Biochemist: The target is a SigE family RNA polymerase sigma factor, or possibly one domain of it: MSPDLEQSFDEFVAGRYTALRRTGYLLSGDWHLAEDLVQITLVKLYARWPRLRDPESAAGYARTTLVRSYIDTRRRRRSHEVTAPDVPDAPGAGASEDPERRLALLSALAQVTPAYRAALVLRFWEDQTIEATAAVLRQSTGTVKSNTSRGLAQLRTILGDSLHEIAAL

The starting design is a minibinder of 73 residues: MTYEELKEAAFETARRHPGDKELRFLLYASVDYALIEESEEEGLSEEEFDRKYEELHREFKELREELRRLAAQ

Co-folded model of the target and the binder:
Amino acid sequence: MSPDLEQSFDEFVAGRYTALRRTGYLLSGDWHLAEDLVQITLVKLYARWPRLRDPESAAGYARTTLVRSYIDTRRRRRSHEVTAPDVPDAPGAGASEDPERRLALLSALAQVTPAYRAALVLRFWEDQTIEATAAVLRQSTGTVKSNTSRGLAQLRTILGDSLHEIAAL
Amino acid sequence: MTYEELKEAAFETARRHPGDKELRFLLYASVDYALIEESEEEGLSEEEFDRKYEELHREFKELREELRRLAAQ
């Protein structure tokens, strides 16, 4: 890869690393696994970099790679559920953000069934359509709709009336 | 509170906090769930539910674009 291409790669990664790690954590509930998923994603992104023509294509590729790497990791390892999140360096949040809301969301998503959680994260965190979510997850759109509905039901149970109260703020 | 009232309140709350991604997630989830609840309570046909769900999706997309603009100010 040429020096100019390597510079653009480094700049892209520097601008998106924290967001990729956050998505990895939302998917897995595990900061160590999230970091591993990001590293896998970056290795694959680097190899693809000369063929990617713009930042949106690169962001889409990274998202798909991160999510599919997570799915592959779960299949191969059949690992036990994460017992507790590691204590990461939390990204610096502005004083105006609500850290309690952030913690509540992260904690609640960690309790949702992993397949349903993946649908929720893509649909509502990554702002992907049902069709785009289905493509990333290699599922039918019907499965994405069903998993979204079931994930929302679990999330409602975990958060209780807080979900409606947040909307009324 | 009806589904429509909840949706309007949630969208107004999101506009007051356009850069807050965690809040946006929770607001989208609450509105989507409220539509599911209304469908079950009202006994909506599959066709009527699909139509309302597609409409909600278009409204989420429009709101996201608006929130991006507001956050850039």
């Amino acid at each position: 890869m040429s020096p100019d291409l390597e510079q653009s790669f480094d700049e892209f990664v520097a601008g998106r690393y924290t967001a990729l790690r956050r998505t990895g954590y939302l998917l897995s509930g595990d900061w160590h696994l999230a970091e591993d998923l990001v590293q896998i994603t970056l290795v694959k992104l680097y190899a693809r970099w000369p063929r990617l023509r713009d930042p949106e294509s690169a962001a889409g590729y990274a998202r798909t790679t991160l999510v599919r790497s997570y799915i592959d990791t779960r299949r191969r390892r059949r690992s036990h559920e994460v017992t507790a999140p590691d204590v990461p360096d939390a990204p610096g949040a502005g004083a105006s953000e609500d850290p309690e809301r952030r913690l509540a969301l992260l904690s609640a998503l960690a309790q949702v069934t992993p397949a349903y959680r993946a649908a929720l994260v893509l649909r509502f965190w990554e702002d992907q359509t049902i069709e785009a979510t289905a493509a990333v997850l290699r599922q039918s759109t019907g499965t994405v709709k069903s998993n979204t509905s079931r994930g929302l039901a679990q999330l409602r149970t975990i958060l209780g009336d807080s979900l409606h109260e947040i909307a009324a703020l | 509170m009806t589904y429509e009232e909840l949706k309007e309140a949630a969208f107004e709350t999101a506009r007051r906090h356009p850069g807050d991604k965690e809040l946006r997630f929770l607001l989208y989830a609450s509105v989507d769930y409220a539509l599911i609840e209304e469908s079950e309570e009202e006994g909506l046909s599959e066709e009527e539910f699909d139509r309302k769900y597609e409409e909600l999706h278009r409204e989420f997309k429009e709101l996201r674009e608006e929130l991006r603009r507001l956050a850039a100010q």

Where do they meet?

Structural biologist: The binder's second helix lies along a hydrophobic surface that includes the target's Leu105, Phe124, Trp125 and Leu152, bordered by Arg101, Arg102 and Arg123. The first and third helices add contacts at the edges. All structures here, and all verdicts on binding, are computed rather than measured. Each step makes one mutation in the parent, the best design so far.

Biochemist: What does glutamate 22 to asparagine, early in the second helix, do?

Structural biologist: Predicted binding is much stronger, and this becomes the parent. Glutamate forms salt bridges with the target's Arg22 and Arg102. Asparagine instead hydrogen-bonds to the target's Arg22 and Glu97, still resting against Arg102, Leu105 and Trp125. The binder's Asp20 also gains contacts with target Glu97 and Asp98. Removing a negative charge may let that acidic loop settle closer.

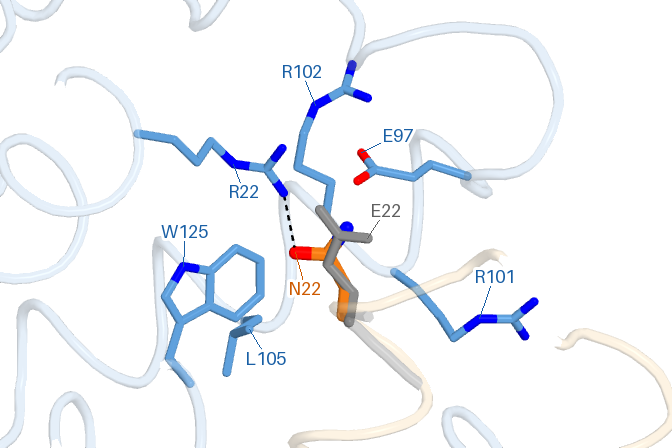
Glutamate 22 to asparagine, with the old side chain gray, the new one orange, and target residues including Arg22, Glu97 and Arg102 blue. Here and below, any dashes link polar atoms that lie close in one sampled model; a bond that most other predictions lack is treated as absent in the text.

Biochemist: And phenylalanine 25 to methionine, a turn further along?

Structural biologist: It is far inferior by the score. Phenylalanine nestles among the target's Leu105, Leu109, Leu120, Phe124 and Trp125. With methionine, the binder cannot be placed reliably, so I can only infer that this pocket needs a broad, rigid ring.

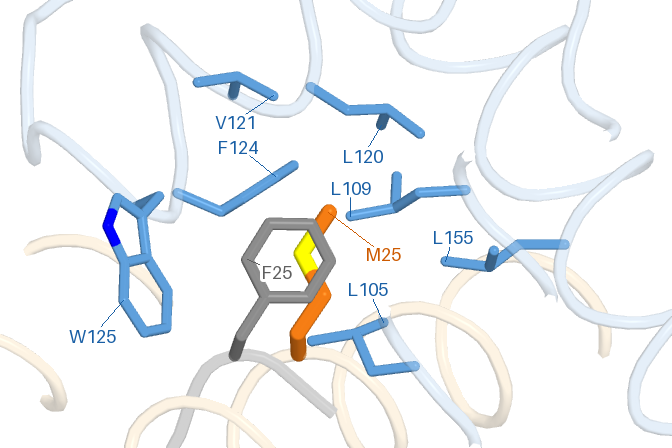
Phenylalanine 25 to methionine, amid target Leu105, Leu109, Leu120, Phe124 and Trp125.

Biochemist: What about aspartate 32 to leucine, midway along that helix?

Structural biologist: The predicted effect is strongly negative. Both side chains lie against the target's Phe124 and Leu152, which would seem to suit leucine. The binder's Leu26 loses touch with target Arg101, but the contacts do not really explain so large a drop.

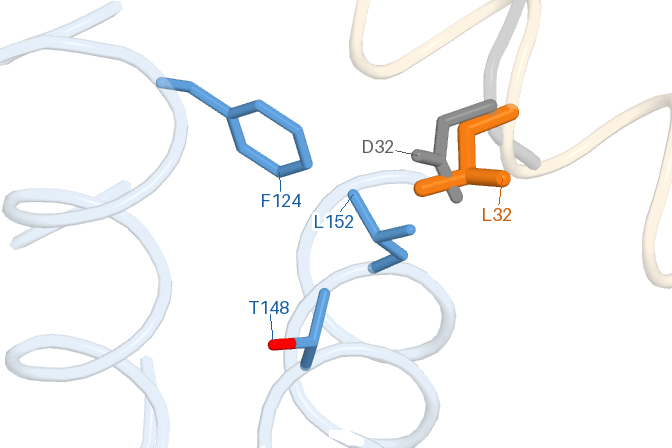
Aspartate 32 to leucine, beside target Phe124, Thr148 and Leu152.

Biochemist: How does threonine 13 to valine fare in the first helix?

Structural biologist: Predicted binding is about the same, so threonine stays. It only grazes the target's Ala167, Ala168 and Leu169. Valine sits more firmly on Ala167, but binder Leu26 loses target Ile166, perhaps an even trade.

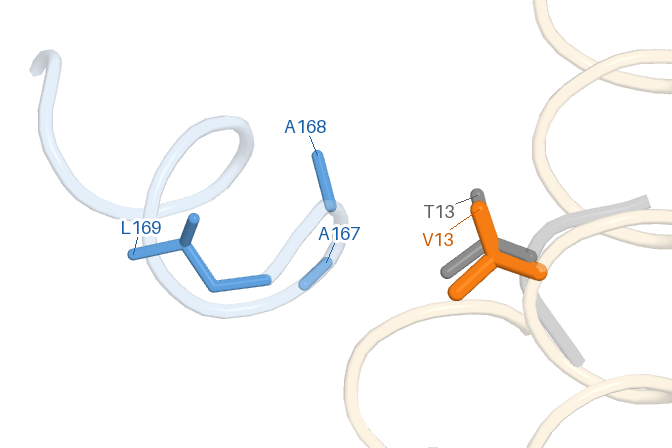
Threonine 13 to valine, near target Ala167, Ala168 and Leu169.

Biochemist: Take aspartate 20 to asparagine, in the loop before the second helix.

Structural biologist: Binding is predicted to be far weaker. Aspartate touches the target's Glu97, hydrogen-bonds to the Asp98 backbone and pairs with Arg101. Asparagine is similar in shape but neutral, and yields no trustworthy model of the complex, suggesting that the charge matters.

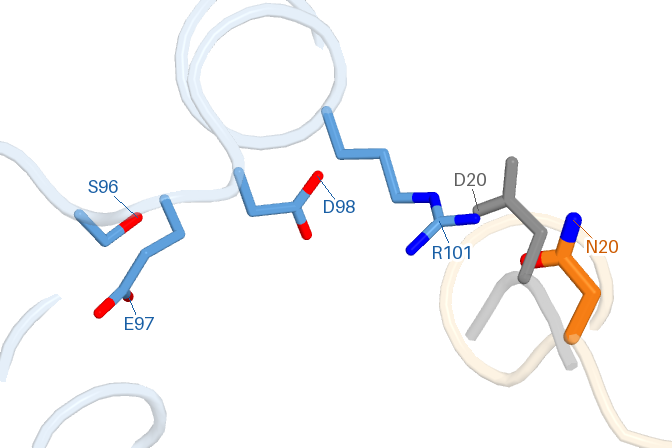
Aspartate 20 to asparagine, with target Glu97, Asp98 and Arg101.

Biochemist: And histidine 17 to glutamine, in the same loop?

Structural biologist: The predicted effect is neutral. Histidine just brushes the target's Arg101, whereas glutamine hydrogen-bonds to it, without evident benefit.

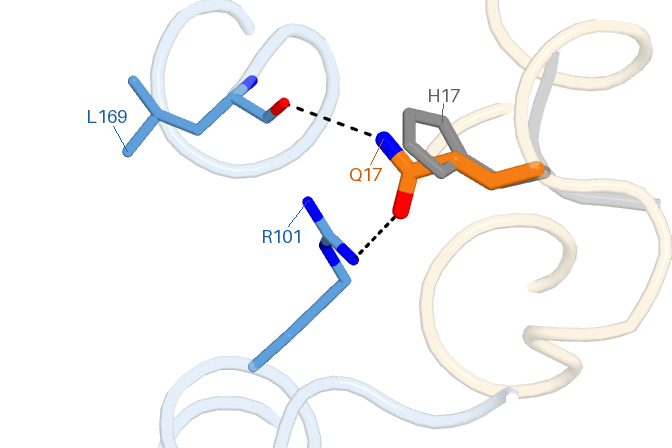
Histidine 17 to glutamine, near target Arg101 and Leu169.

Biochemist: What of histidine 17 to aspartate?

Structural biologist: It is level with the parent by the score, so histidine remains. The glancing contact with target Arg101 becomes a salt bridge, and that arginine gains binder Asn22 as a neighbor while losing Leu26. Polar bonds here may barely repay the cost of displacing water.

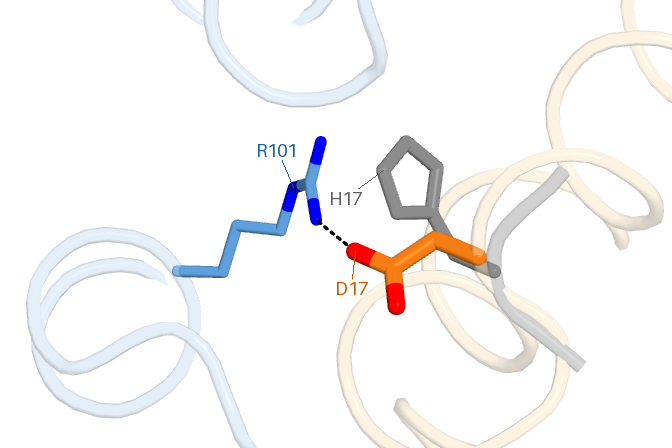
Histidine 17 to aspartate, beside target Arg101.

Biochemist: In the third helix, what happens with tyrosine 53 to aspartate?

Structural biologist: This is superior by the score, and the new parent carries both Asn22 and Asp53. Tyrosine hydrogen-bonds to the target's Arg123 and leans on Ile130. Aspartate gives up Ile130 but forms a salt bridge with Arg123, while binder His57 gains contact with target Phe124. Charge pairing plausibly outweighs the lost ring.

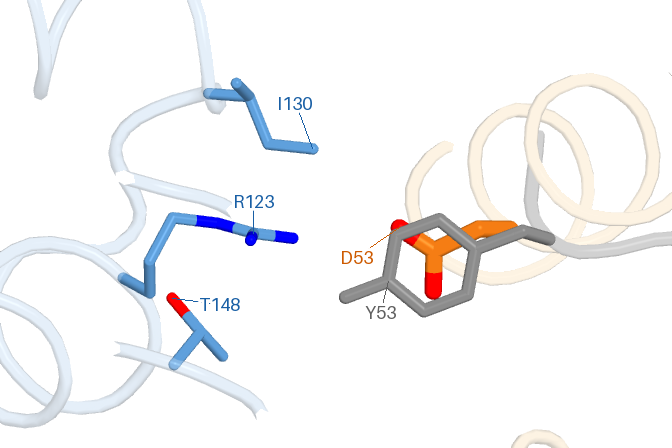
Tyrosine 53 to aspartate, with target Arg123 and Ile130.

Biochemist: Back in the second helix, how about tyrosine 33 to tryptophan?

Structural biologist: Computed binding hardly changes, and tyrosine is kept. Either ring lies across the target's Leu152, Ala153 and Arg156, so the larger one finds no new partner.

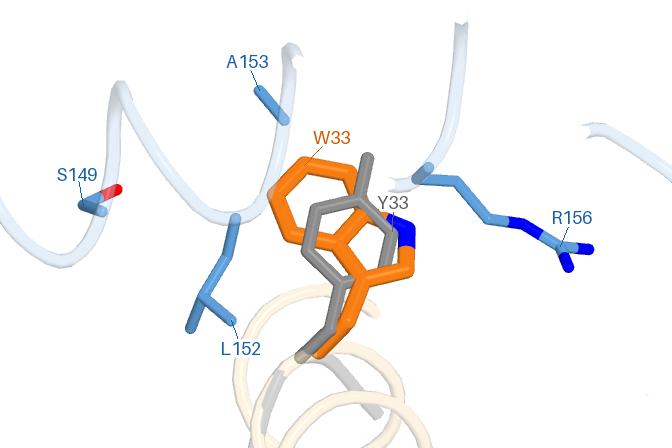
Tyrosine 33 to tryptophan, against target Leu152, Ala153 and Arg156.

Biochemist: What follows from asparagine 22 to glycine?

Structural biologist: Much weaker predicted binding. The hydrogen bonds to target Arg22 and Glu97 vanish, as does contact with Arg102, and Leu105 and Trp125 are scarcely reached. Glycine probably leaves a gap, and may also loosen the helix.

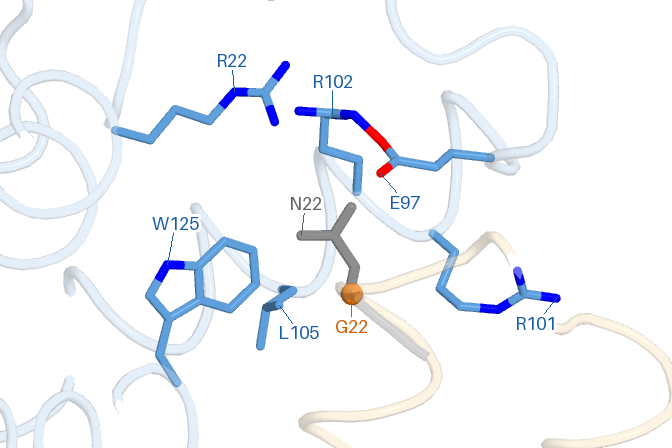
Asparagine 22 to glycine, with target Arg22, Glu97, Leu105 and Trp125.

Biochemist: And asparagine 22 to histidine?

Structural biologist: By the score it is roughly a tie, so asparagine stays. Histidine loses the bond to target Arg22 but keeps the one to Glu97, along with the packing. Among other shifts, binder Asp32 and Glu37 pair with target Arg123 and Arg156, while binder His57 trades Arg123 and Phe124 for Thr129. Position 22 seems to suit an uncharged polar residue that fills the space and bonds to Glu97.

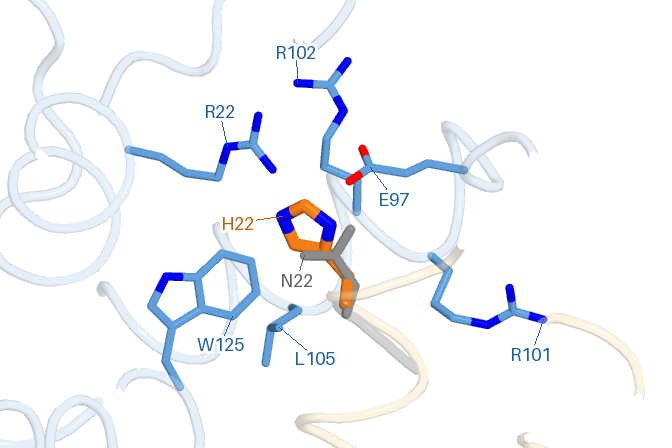
Asparagine 22 to histidine, among target Glu97, Arg102, Leu105 and Trp125.

Biochemist: What does alanine 9 to serine do in the first helix?

Structural biologist: Its predicted effect is negligible, and it is not kept. Alanine skims the target's Leu169, and serine skims Ala167 and Ala168. Binder His57 again shifts to target Thr129, apparently at little cost.

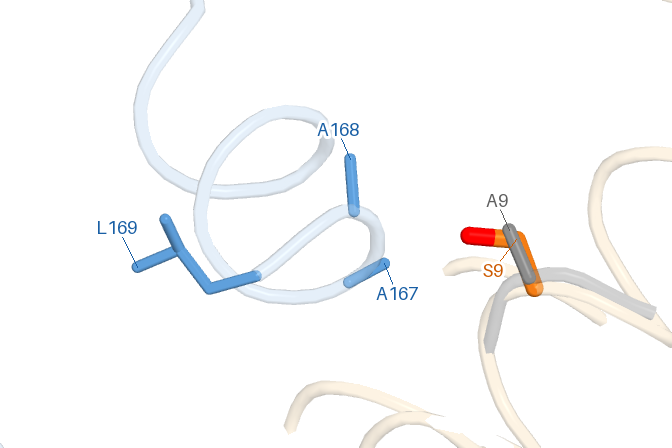
Alanine 9 to serine, near target Ala167, Ala168 and Leu169.

Biochemist: How about leucine 23 to glutamate, early in the second helix?

Structural biologist: Expected binding is essentially unchanged, so the parent stands. Leucine contacts the target's Arg101 and Ala167. Glutamate loses Ala167 but still lies along Arg101 and adds a salt bridge to it. Elsewhere, binder Asp32 and Glu37 gain salt bridges while His57 loses contacts, so the changes may cancel.

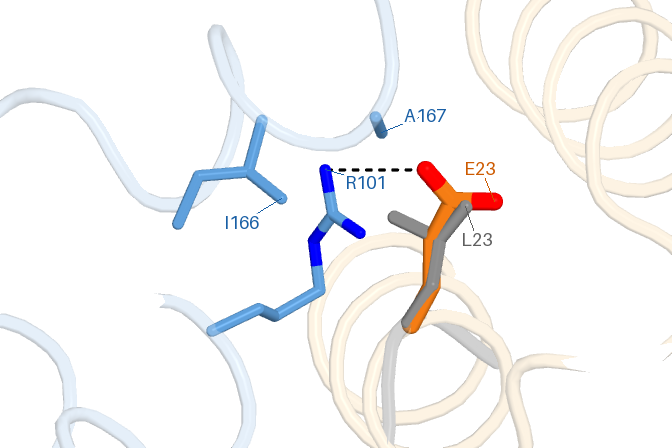
Leucine 23 to glutamate, with target Arg101 and Ala167.

Biochemist: And leucine 23 to aspartate?

Structural biologist: That has a large negative predicted effect. Aspartate also pairs with target Arg101, but retains none of leucine's packing. Binder Asp20 loses its bonds to target Arg101 and Asp98, and binder Asn22 loses target Leu105. The shorter acid may draw Arg101 away from Asp20, whereas glutamate is long enough to share it.

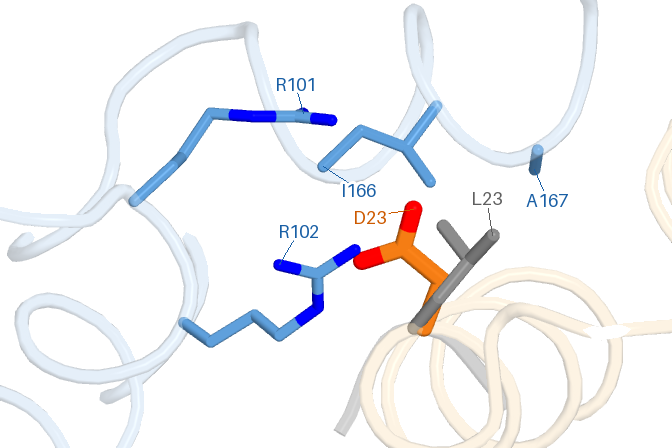
Leucine 23 to aspartate, near target Arg101, Arg102 and Ala167.

Biochemist: What about aspartate 20 to alanine, in the loop?

Structural biologist: By the score, it is greatly inferior. No dependable bound arrangement emerges, and a methyl group cannot reproduce aspartate's bonds to target Asp98 and Arg101. Like the asparagine step here, this points to a need for the carboxylate.

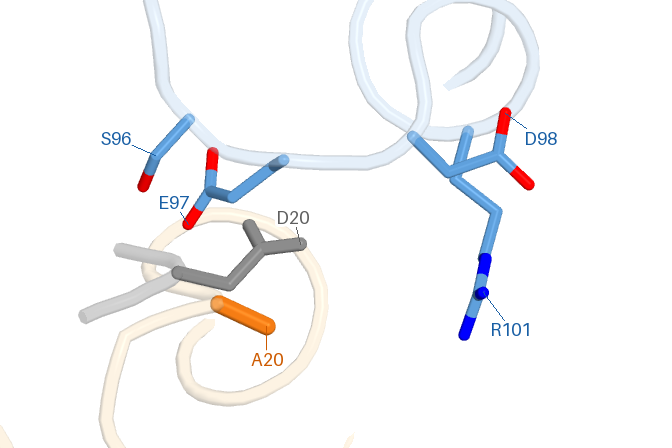
Aspartate 20 to alanine, beside target Glu97, Asp98 and Arg101.

Biochemist: And glutamate 37 to tryptophan, late in the second helix?

Structural biologist: Modelled binding holds about steady, and glutamate stays. Neither residue makes lasting contact with the target. Binder Asp32 pairs with target Arg123, and binder His57 moves toward target Asp127 and Thr129, with no net gain.

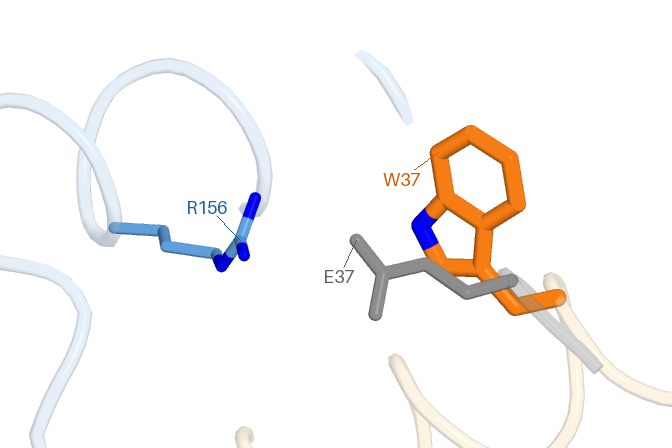
Glutamate 37 to tryptophan, with target Arg156.

Biochemist: Which design comes out best overall?

Structural biologist: The one combining glutamate 22 to asparagine with tyrosine 53 to aspartate. Its predicted binding is far stronger than the starting design's, and its interface is modelled with confidence. Its sequence is: MTYEELKEAAFETARRHPGDKNLRFLLYASVDYALIEESEEEGLSEEEFDRKDEELHREFKELREELRRLAAQ

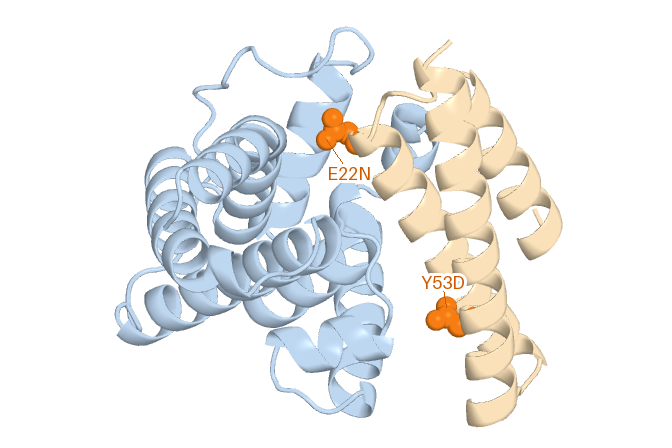
The final complex, with the target pale blue, the binder pale orange, and the binder's Asn22 and Asp53 side chains as orange spheres.

Biochemist: So what does this target want from a binder?

Structural biologist: The predictions favor a hydrophobic face on the second helix, with Phe25 in the pocket by the target's Phe124 and Trp125, supported by the binder's Leu26, Leu27 and Tyr28, and by tyrosine or tryptophan at 33. Around that face, they favor precisely placed polar groups: Asp20 facing target Arg101, Asp53 facing target Arg123, and asparagine or histidine at 22 bonding to target Glu97.

They argue against neutralizing Asp20, and against glutamate or glycine at 22, aspartate at 23, methionine at 25 and leucine at 32. Binder positions 9, 13, 17 and 37 tolerate the mutations tried but gain nothing from them. Even beside so many arginines, an added acid is no guarantee of stronger predicted binding, and it is best placed where it leaves the existing contacts of Asp20 intact.